Biochemist: The target is the Fe-S assembly protein IscX from Streptomyces.

Target sequence: MRWTDIEEIAAALAEQHPTTRPVTADLVRIRDWAAGLTGFSDDPSRCNARLLESIQLAWSDRTTVREDRAG

Starting antibody Fv, numbered sequentially along each chain: VH: QITLKESGPTLVKPTQTLTLTCTFSGFSFTTGAVQISWIRQPPGKALEWLASILSDDFKSYNPSLKSRLTVTKDTSKNQVVLTMTNMDPVDTATYYCARLDGVALDYWGQGTLVTVSS VL: DIQMTQSPSSLSTSVGDRVTITCRASQDIIHLLAWYQQKPGKAPKLLIYDASNLQSGVASRFSGSGSGTDFTFTISSLQPEDVATYFCQQLIINPSTFGQGTKLEIK

Computed backbone of the complex, before any changes:
């Protein structure tokens, strides 16, 4: 799993942090959590803000969809 | 009107530390989507990205130069500062600051030529 | 690191001609590519972002296309003021990298 695997990372973050609202996590925290995922094998210095924001958005979409469907 | 301007020394000696300041106006650097980036261009050569900084202090550096670079900001002065240590003649280039709007470098300063020579 | 290879390195053509410049990435960059124009002694000017989107205020004769590793920049009808060097840039991963440039001249 590398930085460009945005949806895979987002899915893993949603599973690892099921009660976290992604919009409350700053980019540094998202980078650190992503780099700590099982199977992650990329260089932390290679990520950029756009990748991290894309991960945050994809993670948020998964959390929002699950919350909407709980009703 | 969005403007950016680089300031600092135009001549430095080998081994010295270069400090450049980017002063900008016309946009908010207090929201997290916009970055200030530093880019250099050696005479007749390709552009090289050096560093970027967000308003919330998220920083990124070109890995090949990371040990020599520090980027900081002063939001109250609308300034971003680049420091590059141990300058060498191969670092002679025009140094630009530019705004990264999340997708591309949409506004650039005019650039400042920095010559590294004894 | 992702290498960006532009071709041709230089091009000389006539006013009104269609100009095509290509940029090839050494790895898949999806569509995270920008095109810039640089005139001598000046900073680059953004023309195209995300491979195909025209920046506000840029003439409609400029366009971009492509995804993955192969990208094309086109000037539909060359004008005298288009004499410049053109660069691509990938923005998918750090370090962000630029092509070496294509110098465009008029015959």
């Amino acid at each position: 799993m590398r930085w460009t695997d945005i949806e895979e990372i987002a899915a893993a973050l949603a599973e690892q942090h099921p009660t976290t609202r992604p919009v409350t996590a700053d980019l540094v925290r998202i980078r650190d959590w992503a780099a700590g995922l099982t199977g992650f094998s990329d260089d932390p210095s290679r990520c950029n803000a756009r990748l991290l924001e894309s991960i945050q958005l994809a993670w948020s979409d998964r959390t929002t969809v699950r919350e909407d469907r709980a009703g | 009107q969005i403007t950016l301007k680089e300031s600092g020394p135009t001549l430095v000696k080998p081994t010295q530390t270069l400090t450049l300041t980017c002063t900008f106006s016309g946009f908010s650097f207090t929201t997290g989507a916009v970055q200030i980036s530093w880019i250099r261009q050696p005479p007749g050569k390709a552009l090289e990205w050096l560093a970027s900084i967000l308003s919330d202090d998220f920083k990124s550096y070109n890995p090949s130069l990371k040990s020599r670079l520090t980027v900081t900001k002063d939001t109250s002065k609308n300034q971003v500062v680049l420091t590059m240590t141990n300058m060498d003649p191969v670092d002679t280039a025009t140094y630009y600051c530019a705004r990264l709007d999340g997708v591309a470098l949409d506004y650039w300063g005019q650039g400042t030529l920095v010559t590294v020579s004894s | 690191d992702i290498q960006m290879t532009q071709s041709p390195s230089s091009l000389s053509t006539s006013v009104g001609d269609r100009v095509t410049i290509t940029c090839r990435a050494s790895q898949d960059i999806i569509h995270l590519l920008a095109w810039y124009q640089q005139k001598p002694g000046k900073a680059p000017k953004l023309l195209i972002y995300d491979a195909s989107n025209l920046q506000s205020g840029v003439a409609s004769r400029f366009s971009g296309s492509g995804s993955g590793t192969d990208f094309t920049f086109t000037i539909s009808s060359l004008q005298p003021e288009d004499v410049a060097t053109y660069f691509c840039q990938q923005l998918i991963i750090n370090p962000s990298t630029f092509g070496q440039g294509t110098k465009l001249e008029i015959k």

Structural biologist: Every structure and binding outcome here is computed rather than measured.

Biochemist: Light Q27, in CDR-L1, grazes target R46. Should the light Q27->R mutant be considered a downgrade from the starting design?

Structural biologist: Yes, a predicted downgrade. No reliable pose emerges, but a positive charge next to target R46 could cause repulsion.

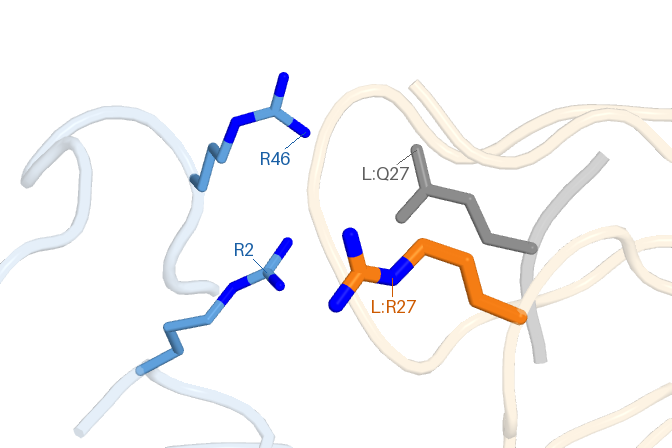
Light Q27->R near target R2 and R46, with the old side chain gray, the new one orange and target residues blue. The close-ups each come from a single predicted structure, whose polar contacts are dashed; the text follows the consensus of the predictions, so the two can differ.

Biochemist: Heavy G32, in CDR-H1, has no lasting target contact. Any binding penalty from heavy G32->D?

Structural biologist: None predicted, and no bonus either, so glycine stays. The aspartate finds no steady partner, which may be why, although heavy F58 loses its packing against target N48.

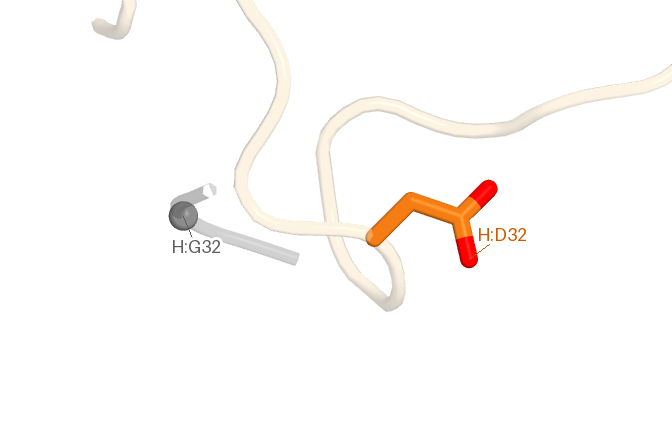
Heavy G32->D, with the old binder laid onto the new pose and no target residue close enough to draw.

Biochemist: Heavy G102, in CDR-H3, brushes target R50. In CDR-L3, light I92 rests on target T4, and its backbone hydrogen-bonds to target N48. Light N94 lies against target R46 and hydrogen-bonds to the target backbone at R46 and C47. Would heavy G102->Y + light I92->H + light N94->L hurt binding?

Structural biologist: Yes, it's predicted to hurt badly. The mutant cannot be placed with confidence. Leucine can't make asparagine's side-chain hydrogen bond, but any of the edits could be responsible.

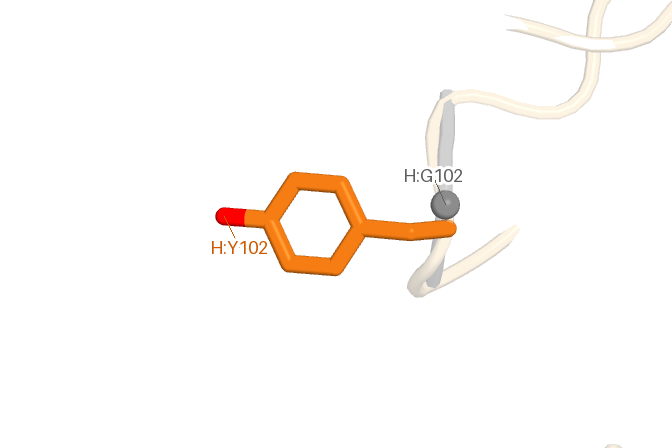
Heavy G102->Y, with the mutant laid onto the earlier pose and no target residue close enough to draw.

Biochemist: Light L91, in CDR-L3, hydrogen-bonds to target N48 through its backbone. Could light L91->Y cost the binder some grip?

Structural biologist: No, the predicted grip stays about as before, and leucine is kept. Tyrosine only skims target N48 and R50; the contacts don't explain why losing the hydrogen bond is tolerated.

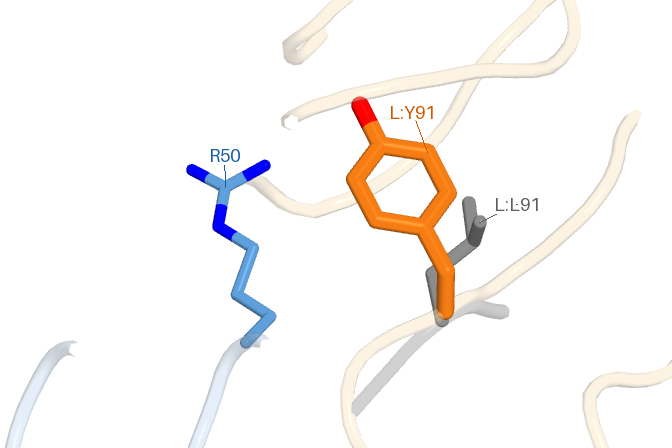
Light L91->Y beside target R50.

Biochemist: Heavy A33, in CDR-H1, just reaches target E53; light A51, in CDR-L2, has no steady contact; light N94 holds target R46 and C47. Is heavy A33->I + light A51->T + light N94->K a downgrade?

Structural biologist: Yes, a computed downgrade, with no dependable pose. Lysine beside target R46 might be repelled, though its effect can't be separated from the others.

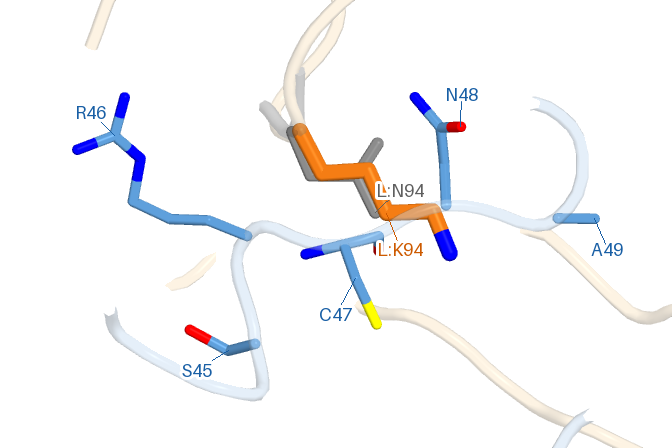
Light N94->K, laid onto the earlier pose, near target S45, R46, C47, N48 and A49.

Biochemist: Light I93, in CDR-L3, leans against target R46. Any penalty from light I93->T?

Structural biologist: Yes, a predicted penalty. The new contacts are uncertain, but the smaller, more polar threonine probably offers less surface to the hydrocarbon stem of that arginine.

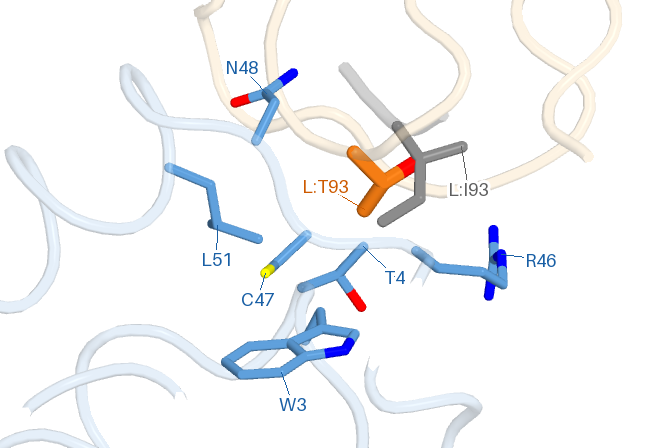
Light I93->T among target W3, T4, R46, C47, N48 and L51.

Biochemist: Light N94 pairs backbones with target R46, while its side chain bonds to the backbone of target C47. Would light N94->E alone hurt how the binder sticks?

Structural biologist: Yes, it's expected to hurt, and no convincing pose results. Leucine and lysine also appeared in poorer mutants, so I infer that asparagine's length and hydrogen bonding matter more than attraction to the nearby arginine.

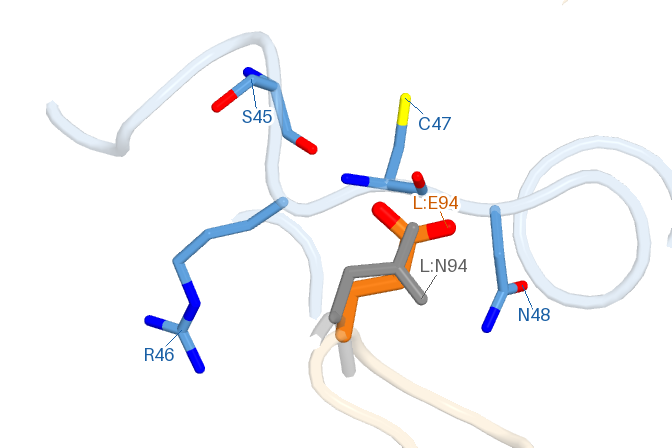
Light N94->E beside target S45, R46, C47 and N48.

Biochemist: Heavy A33, heavy L54 in CDR-H2 and heavy G102 make glancing contact with target E53, L27 and R50, respectively. Could heavy A33->K + heavy L54->V + heavy G102->A loosen the grip?

Structural biologist: No, the modelled grip is about the same, so none is adopted. Heavy K33 settles against target E53, heavy A102 grazes target R50 and E53, and heavy V54 has no stable contact. Heavy F58 loses its packing with target N48. Small gains and losses may cancel.

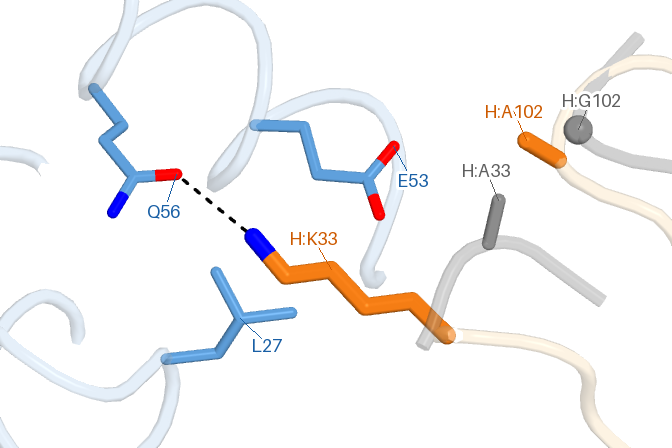
Heavy A33->K and heavy G102->A with target L27, E53 and Q56.

Biochemist: Light I92 sits against target T4, with a backbone bond to target N48. Is light I92->H by itself a downgrade?

Structural biologist: Yes, a predicted downgrade. Without a trustworthy pose, I can only suggest that a flat, polar ring fits there less well than a branched hydrocarbon.

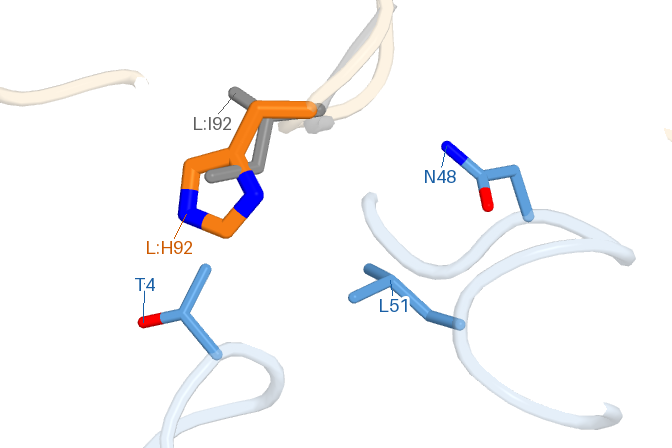
Light I92->H, laid onto the earlier pose, near target T4, N48 and L51.

Biochemist: Heavy F58, in CDR-H2, nestles against target L27, V28, N48, A49 and L52. Any penalty from heavy F58->T?

Structural biologist: Yes, a computed penalty, and the placement becomes uncertain. Threonine is probably too small to cover that largely hydrophobic helical patch.

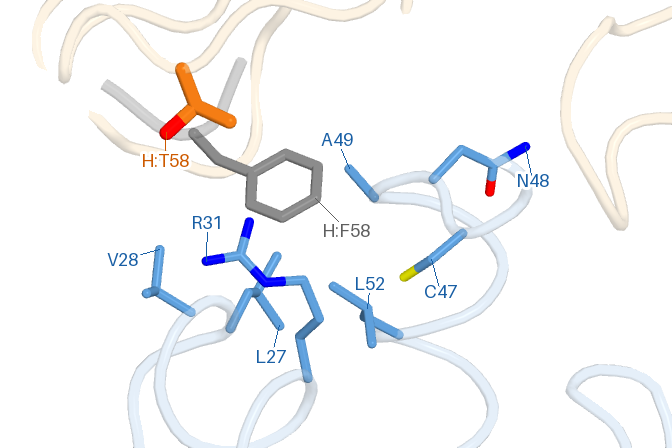
Heavy F58->T facing target L27, V28, R31, C47, N48, A49 and L52.

Biochemist: Back at light I92, which contacts target T4 and N48, would light I92->R hurt binding?

Structural biologist: Yes, it's predicted to hurt severely, leaving no reliable pose. Like the histidine result, this suggests the site suits a compact nonpolar side chain, whereas arginine is long and charged.

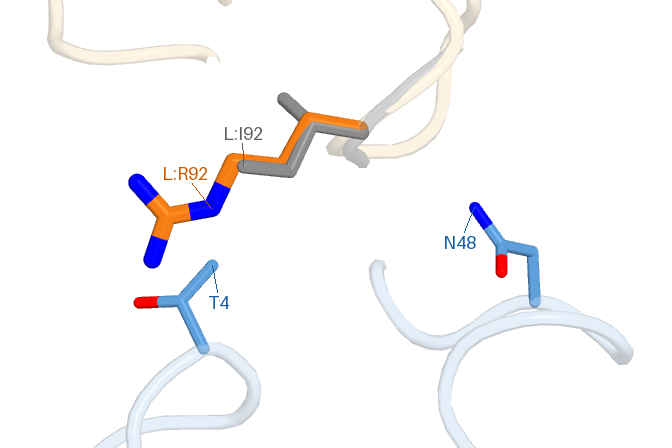
Light I92->R, laid onto the earlier pose, beside target T4 and N48.

Biochemist: Heavy G32 has no steady partner, heavy F58 covers the patch around target V28, and light I92 meets target T4 and N48. Could heavy G32->D + heavy F58->P + light I92->L cost some grip?

Structural biologist: Yes, the predicted grip loosens, and the contacts can't be assigned. Proline removes the aromatic ring and constrains the backbone, a plausible cause, but the other edits may contribute.

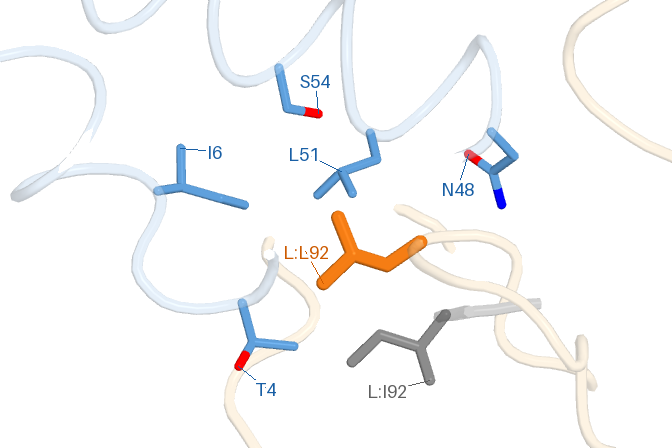
Light I92->L with target T4, I6, N48, L51 and S54.

Biochemist: Heavy A33 only brushes target E53. Is heavy A33->R a downgrade from the best design so far, still the starting one?

Structural biologist: No, a predicted upgrade, and it is carried forward. Heavy R33 lies against target L27 and E53 and forms a salt bridge with the latter. Its reach and charged tip probably explain the gain. Isoleucine cannot form that bridge and lysine showed only packing, though both came with other edits.

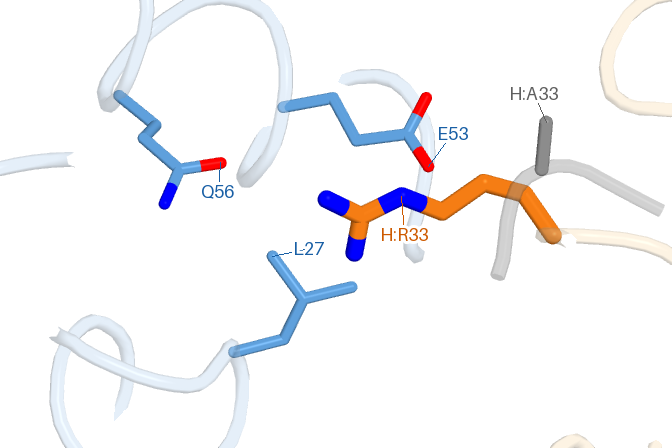
Heavy A33->R with target L27, E53 and Q56.

Biochemist: In that new design, heavy L54 makes slight contact with target L27. Any penalty from heavy L54->F?

Structural biologist: Yes, a modelled penalty. The ring finds no steady contact. Heavy R33 gains a hydrogen bond to target Q56, and light N94 gains one to the backbone of target S45, but light I92 loses its backbone bond to target N48. Perhaps the bulk disturbs the fit without adding packing.

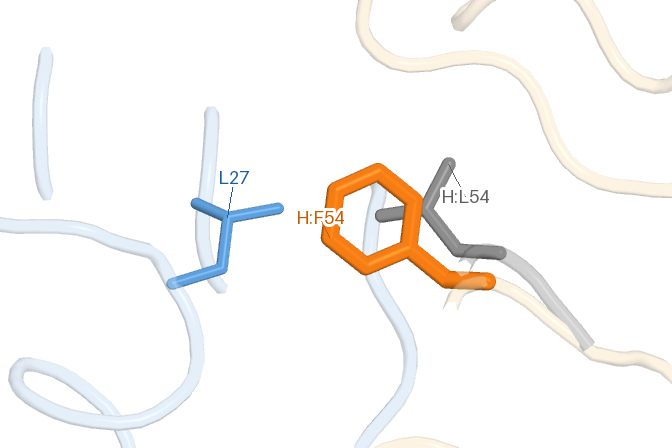
Heavy L54->F near target L27.

Biochemist: Heavy F58 now rests on target L27, V28, A49 and L52. Would heavy F58->V hurt how the binder sticks?

Structural biologist: Yes, it's predicted to hurt greatly, with no credible pose. Taken with threonine and proline, this suggests that hydrophobicity isn't enough and the broad ring matters.

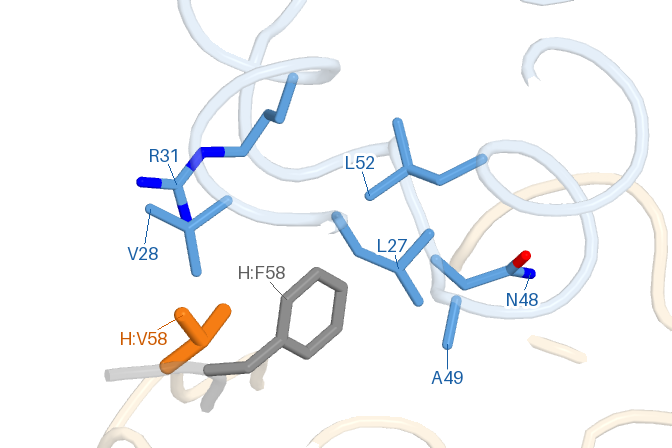
Heavy F58->V facing target L27, V28, R31, N48, A49 and L52.

Biochemist: Heavy F29 and I36, in CDR-H1, have no lasting target contact, and heavy L54 grazes target L27. Could heavy F29->L + heavy I36->V + heavy L54->F cost the best design so far some grip?

Structural biologist: No, the predicted grip tightens greatly, and all three are kept. The pose shifts, and heavy F54 now covers target V28, N48, A49 and L52. Heavy F58 leaves target L27 and A49 and lies against target R31, P44 and S45. Heavy Q35 gains packing and a hydrogen bond to the backbone at target A49. Heavy R33 loses its packing with target E53 but keeps the salt bridge and adds a hydrogen bond to target Q56.

Heavy L29 and V36 have no steady target contact either. Since heavy L54->F alone was unfavorable, one or both smaller side chains may reshape the loop so the ring can reach the patch. Their separate roles are unresolved.

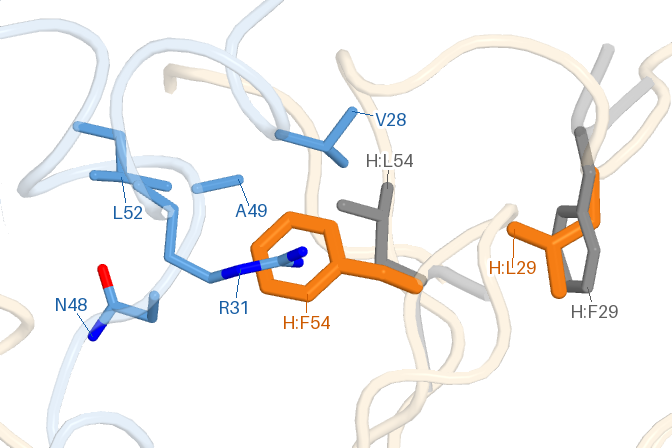
Heavy L54->F and heavy F29->L, with the old binder laid onto the new pose, shown with target V28, R31, N48, A49 and L52.

Biochemist: Which design comes out best overall?

Structural biologist: The one carrying heavy F29->L + heavy A33->R + heavy I36->V + heavy L54->F. It is predicted to bind far better than the start, and its interface is modelled with confidence.

Its sequence is: VH: QITLKESGPTLVKPTQTLTLTCTFSGFSLTTGRVQVSWIRQPPGKALEWLASIFSDDFKSYNPSLKSRLTVTKDTSKNQVVLTMTNMDPVDTATYYCARLDGVALDYWGQGTLVTVSS VL: DIQMTQSPSSLSTSVGDRVTITCRASQDIIHLLAWYQQKPGKAPKLLIYDASNLQSGVASRFSGSGSGTDFTFTISSLQPEDVATYFCQQLIINPSTFGQGTKLEIK

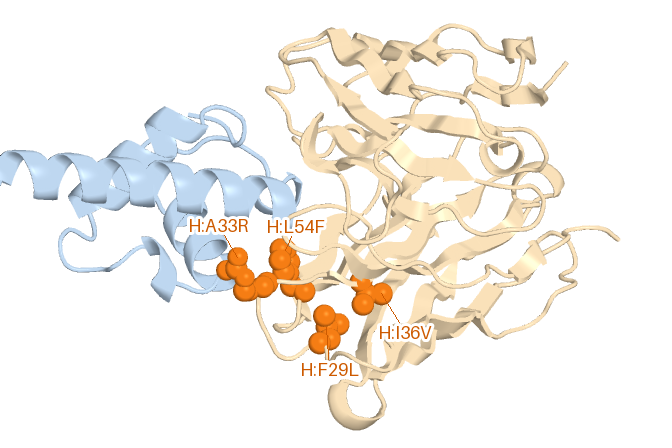
The whole final complex, with the target pale blue, the binder pale orange and side chains that differ from the start as orange spheres.

Biochemist: What does this target want from a binder?

Structural biologist: The predictions favor an aromatic ring on the helical patch around target V28, A49 and L52. Heavy F58 supplies it at first; heavy F54 takes over when accompanied by heavy L29 and V36, with heavy F58 packing nearby. They also favor arginine at heavy 33, reaching target E53 and Q56.

On the light chain, they favor isoleucines at 92 and 93, together covering target W3, T4 and R46, and asparagine at 94, bonding to the target backbone from S45 to C47. Target R50 is held by packing from light L32 and L91 and a salt bridge from light D50. Heavy D56 bridges to target R31 but lies near the like-charged target D32. Light L32, light D50 and heavy D56 were never varied, so their importance is inferred from contacts alone.

The predictions argue against shrinking heavy F58, introducing heavy F54 without its companion edits, putting histidine or arginine at light 92 or threonine at light 93, replacing light N94, and adding arginine at light 27 beside target R46.